The binder covers a surface of RNA polymerase sigma-70 region 4 domain-containing protein, from Virgibacillus sp. SK37, that runs from a partly hydrophobic N-terminal loop across helices bearing aromatic and charged side chains. All structures and binding outcomes here are computed predictions, with no experimental measurement behind them.

Target sequence: MGKRCVDIIEPRLERKDIINFLDLIDSQYSPNYKPQIGRMKPYWKLLKKENMDETEYKSFLYIYSHLKDILSERERFILDSIYGVSGEFLNDTQVAKILNISNSRVGQIRRKAERKLGKKLLELYDEVI

Starting minibinder, 63 residues: QPSFSEYNAMSPEEKRQYNIRRLIRRIRITIRELREAGPNNIAERQFYIRRIREYIAELRALL

Predicted starting complex, target first:
């Protein structure tokens, strides 16, 4: 019983919302994934206060709210902050200052966390995708 | 659990009740993680305690 055994309570998800989530985080698990060096993640233009009422943003947060159970609390804090769960959007520098770690380390944790989310989404919804 | 379309169509009160349940689950998970944290990592334990307090404050705002 020392190992974390958190199961997601799986929502029903439509294919379009799943693909949108995977595409927004630029997940290698998206059927639309195209690996390119230096490419900005597509979600950066969505993750702003002006877009909080957009259906695309609400869908993104809804899916994230279910997937984040598989993450560590540090990973959740980083993504919650960047995705604007509280209504405030923090960049990597602000998160790094709060956690007292380097900007580079925040980026590493974010990328690892997002890979976990994409992989889990594919595992749970393979037949829908 | 509802699809996004079903959730988005909920009334504000239905969403509030749904979100209360999700937050209670979050608190339970975080408490379990605190219990599983090593006793020698004071900073990690303090981080979890702070996050739990934040979640409880959020829950009180929904109630």

Each design is compared with the parent sequence, meaning the best one so far.

R25S changes the binder's Arg25, in helix 2, which touches target Ile9, hydrogen-bonds to the Asp7 backbone and forms a salt bridge with Asp69. The modelled interaction gets weaker. Ser25 holds no steady contact and the binder shifts, probably because serine is too short to span these partners.

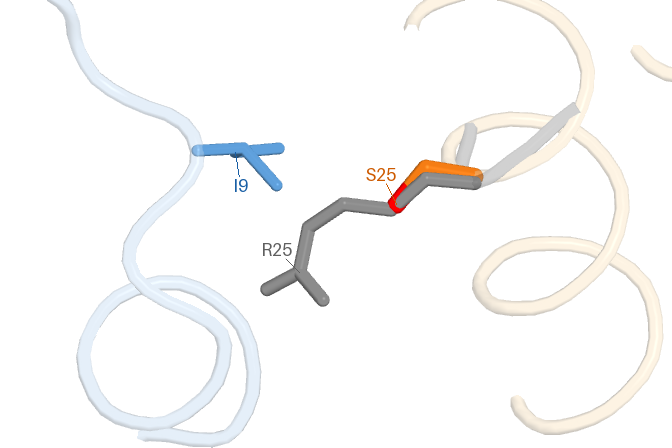
R25S near target Ile9, with the old side chain gray, the new one orange and target residues blue. Here and below, any dashes link polar atoms that lie close in one sampled model; some don't hold up in repeat predictions, and the text doesn't count them.

R22L replaces a helix 2 arginine that meets the target at the Ser65 backbone, His66 and Asp69. The modelled interface improves greatly, and the change is carried forward. Leu22 rests against target Ile9 and His66, while binder Phe4 gains target Asp17 and binder Arg25 gains Ile8. Nonpolar packing seems to suit this spot better than another charge reaching for Asp69.

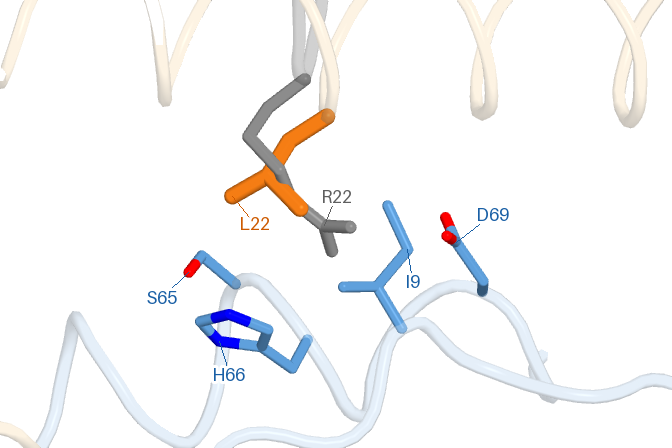
R22L with target Ile9, Ser65, His66 and Asp69.

L22E puts glutamate in place of that leucine, beside target Ile9 and His66. This is predicted to be very damaging. The binder has no reliable placement, plausibly because a carboxylate is poorly suited to packing against isoleucine near the target's acidic Asp69.

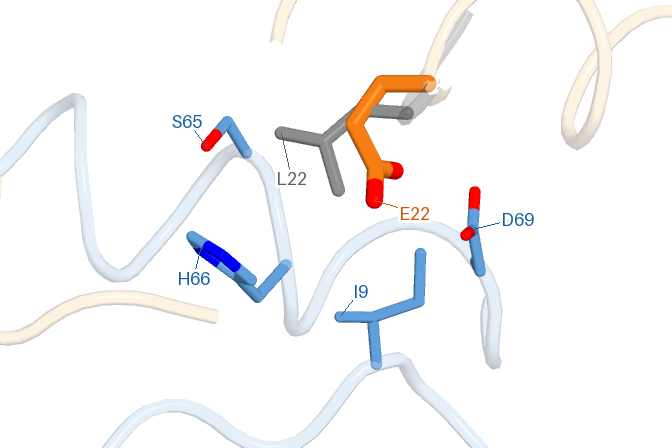
L22E overlaid on the parent pose, with target Ile9, Ser65, His66 and Asp69.

Y18F removes the hydroxyl from binder Tyr18, in helix 2, which lies against target Tyr62 and His66 and hydrogen-bonds to the latter. The modelled interaction gets much weaker. Phe18 still touches both rings, pointing to the missing hydrogen bond as the likely cause, although the binder also loses some packing against target Ile8 and Ile9.

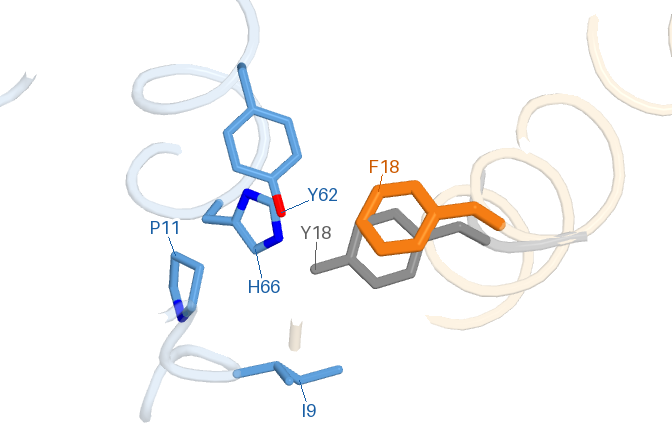
Y18F with target Ile9, Pro11, Tyr62 and His66.

Y18M exchanges the same tyrosine, the partner of target Tyr62 and His66, for a flexible chain. The modelled interface deteriorates. Met18 reaches only Tyr62, again suggesting that the bond to His66 matters. Binder Gln1 now hydrogen-bonds to His66, which may explain why methionine costs less than phenylalanine.

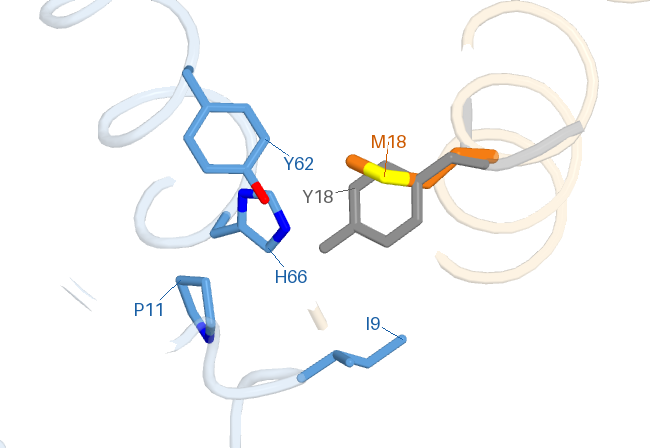
Y18M with target Ile9, Pro11, Tyr62 and His66.

R51Q neutralizes a helix 3 arginine that lies against target Phe77 and forms salt bridges with Glu73 and Asp80. The change is predicted to be severely damaging. No dependable binding mode remains, probably because glutamine cannot balance the two acidic groups.

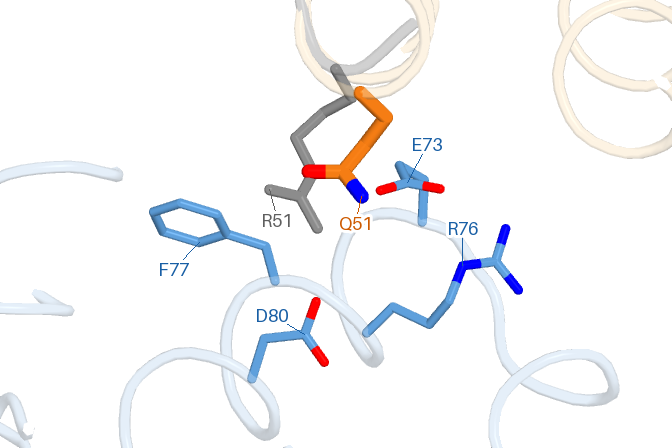
R51Q overlaid on the parent pose, with target Glu73, Arg76, Phe77 and Asp80.

P2Y alters the binder's N-terminal loop, where the Pro2 backbone hydrogen-bonds to target Tyr62. The result is a weaker modelled interaction. Tyr2 keeps that bond, but the binder shifts and its Gln1 and Ser3 let go of target Arg12. Proline's rigidity may help align the two loops.

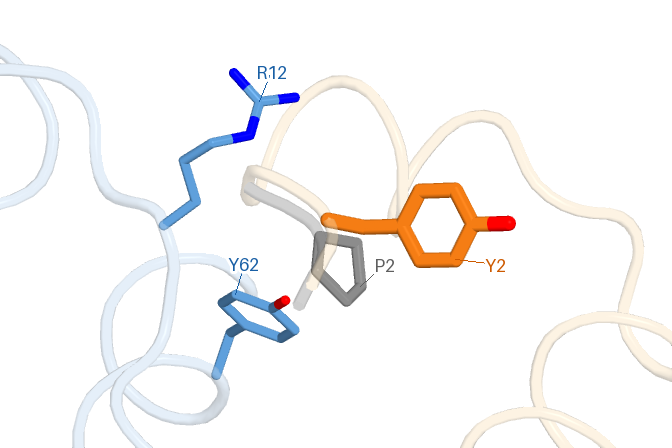
P2Y with target Arg12 and Tyr62.

R26S shortens binder Arg26, in helix 2, which bonds to target Asp69 and the Ser65 backbone while sitting near the positive Lys68 and Arg76. The modelled interface deteriorates sharply. The binder cannot be placed with confidence, suggesting that the arginine's bonds outweigh any repulsion from its neighbours.

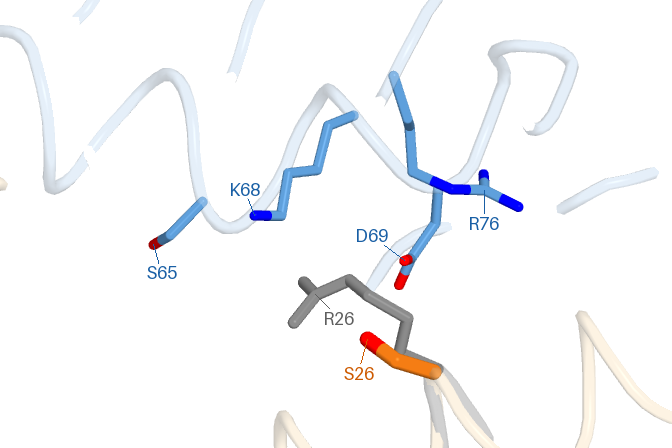
R26S overlaid on the parent pose, with target Ser65, Lys68, Asp69 and Arg76.

F4T changes the helix 1 phenylalanine that nestles among target Asp17, Thr55, Lys58, Ser59 and Tyr62. Predicted binding becomes much weaker. Thr4 loses Thr55 and Lys58 and the binder shifts, as if a small polar side chain cannot fill the space the ring occupies.

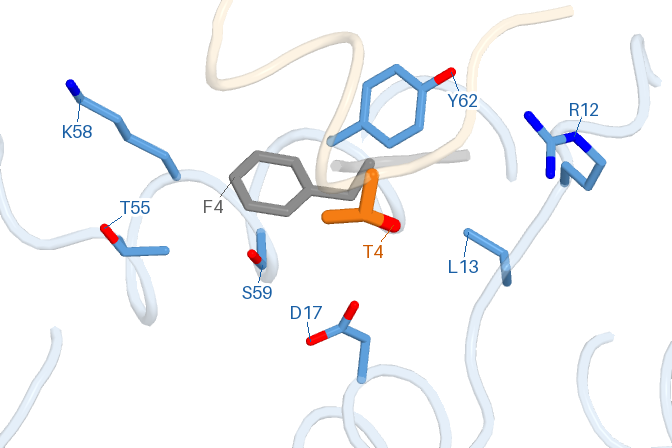
F4T with target residues including Asp17, Thr55, Lys58, Ser59 and Tyr62.

R25F puts a ring where binder Arg25 links the target's Asp7 backbone, Ile8, Ile9 and Asp69. It is predicted to be highly damaging. Phe25 touches only Ile9, and binder Glu33 loses its salt bridge to target Arg76. Hydrophobic bulk apparently cannot stand in for arginine's polar bonds.

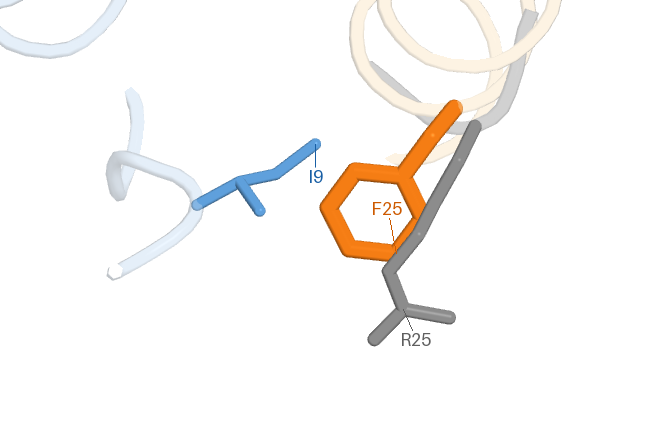
R25F near target Ile9.

Y55H swaps rings in helix 3, where binder Tyr55 leans on target Glu73 and hydrogen-bonds to it. The change is predicted to be advantageous and joins R22L in the parent sequence. His55 keeps the hydrogen bond, binder Glu33 gains one to the Glu73 backbone, and binder Arg26 meets target Arg76. The smaller ring may let helix 2 settle closer to the target.

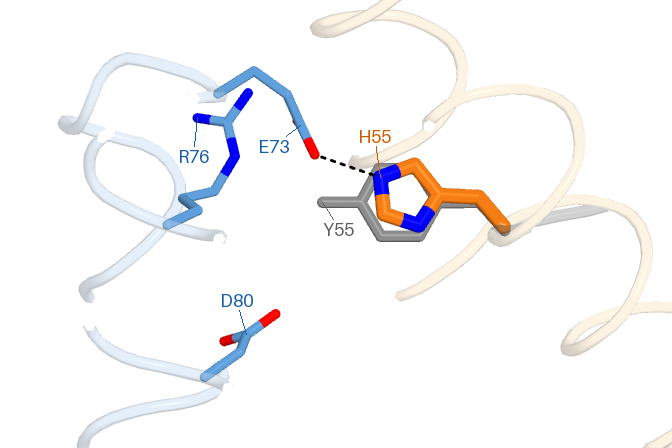
Y55H with target Glu73, Arg76 and Asp80.

F47L replaces the helix 3 phenylalanine that contacts target Glu73, Arg74, Phe77 and Leu99. The modelled interaction gets far weaker. The binder adopts a different pose, with its Leu47 against target Asp69, so the original patch probably needs a broad aromatic face.

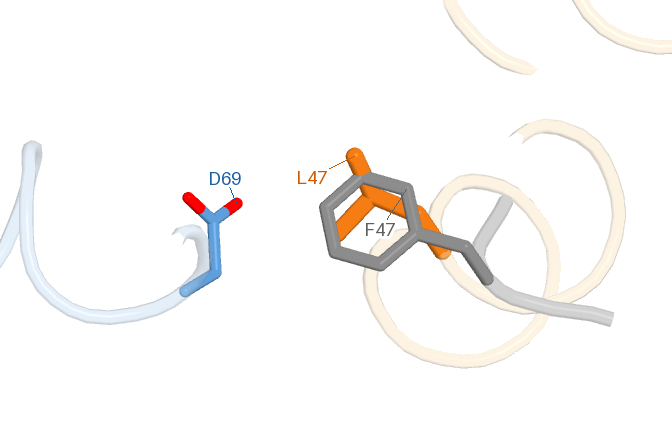
F47L near target Asp69, with the old binder laid onto the new pose.

R50V changes a helix 3 arginine that has no lasting contact with the target. The modelled interface deteriorates greatly. Val50 has none either, so direct contacts do not explain the result. Binder Arg51 does lose its salt bridge to target Asp80, perhaps because β-branched valine disturbs the helix.

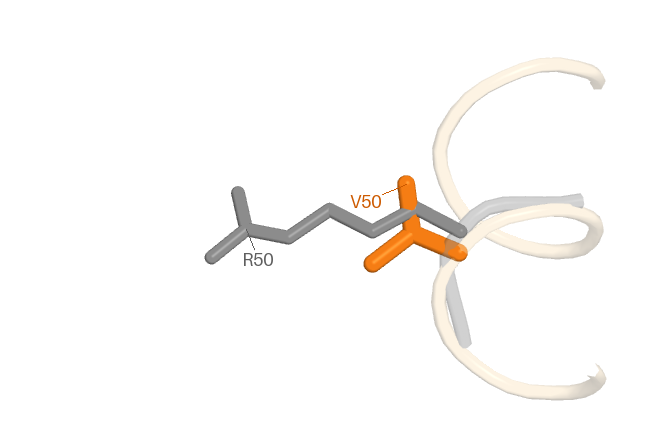
R50V, with no target residue close enough to draw.

Y48K introduces a positive charge in helix 3, where binder Tyr48 rests on target Glu73. The prediction is that this is very damaging. No convincing complex forms despite the opposite charges. The ring may provide packing that lysine cannot, though its contact with Glu73 hardly explains so large an effect.

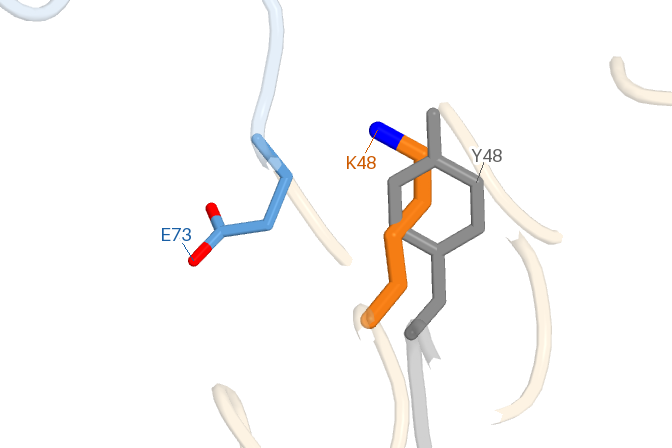
Y48K overlaid on the parent pose, with target Glu73.

E6F replaces the helix 1 glutamate that forms a salt bridge with target Arg12. A much weaker modelled interaction follows. The binder's position becomes uncertain, suggesting that this charge pair helps fasten its N-terminal end.

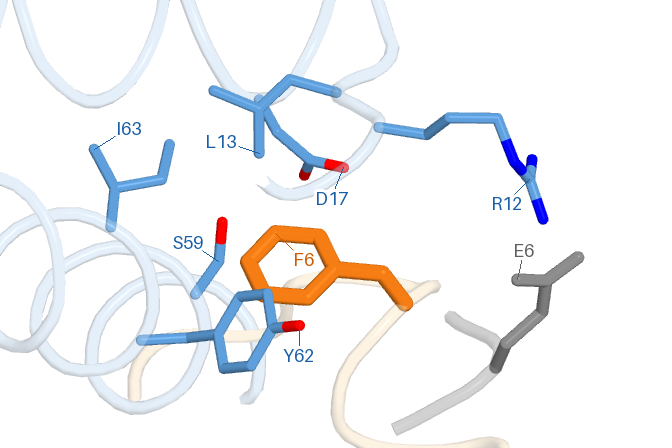
E6F overlaid on the parent pose, with target residues including Arg12, Asp17 and Tyr62.

R25H changes binder Arg25, which now hydrogen-bonds to the backbones of target Val6 and Asp7, touches Ile8 and Ile9, and pairs with Asp69. The modelled interface deteriorates. His25 lies against Asp7 and Ile9 without those polar bonds, probably lacking the reach and charge. A new salt bridge from binder Arg32 to target Asp7 may soften the loss.

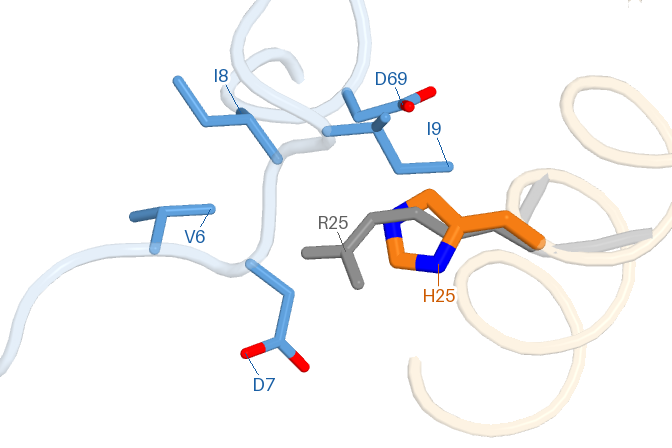
R25H with target Val6, Asp7, Ile8, Ile9 and Asp69.

R51L puts a hydrophobic residue where binder Arg51 engages target Glu73, Phe77 and Asp80. The modelled interaction weakens greatly. The binder shifts, bringing its Leu51 against target Asp69 and Arg76. As with glutamine, the likely cause is that the acidic pair loses its positive partner.

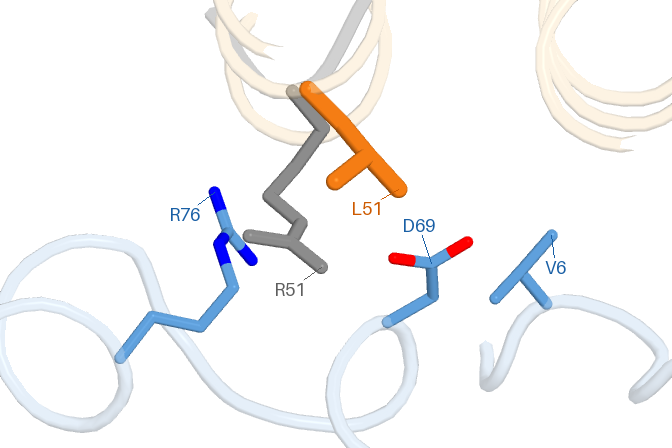
R51L near target Val6, Asp69 and Arg76, with the old binder laid onto the new pose.

The best design overall carries R22L and Y55H. Its interface is predicted with confidence, and its modelled interaction is much stronger than that of the starting binder.

Final sequence: QPSFSEYNAMSPEEKRQYNIRLLIRRIRITIRELREAGPNNIAERQFYIRRIREHIAELRALL

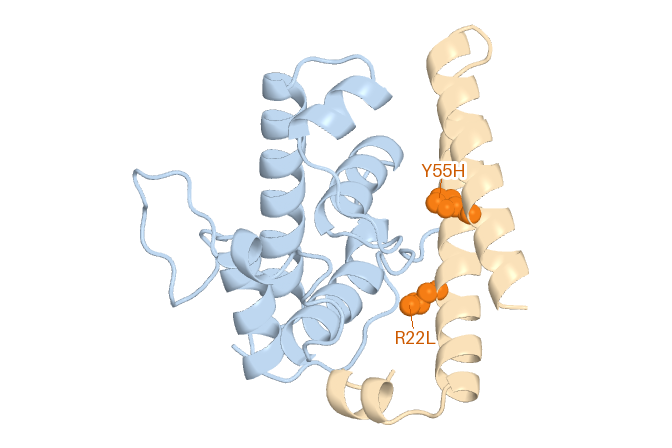
The final complex, with the target pale blue, the binder pale orange and the side chains changed by R22L and Y55H as orange spheres.

Against this target, the predictions favor a binder with aromatic anchors at Phe4 and Phe47, a nonpolar Leu22 against target Ile9 and His66, and hydrogen-bonding rings at Tyr18 and His55. They also favor long, positive side chains facing the acidic patches: binder Arg25 and Arg26 for target Asp69, and binder Arg51 for target Glu73 and Asp80. Binder Glu6 supplies the opposite charge for target Arg12. The changes to avoid, as modelled, are shrinking the anchors, neutralizing these charges, removing the Tyr18 hydroxyl and placing a charge at position 22. Binder Pro2, Tyr48 and Arg50 also appear worth keeping despite little or no direct contact, although the evidence for each is a single replacement.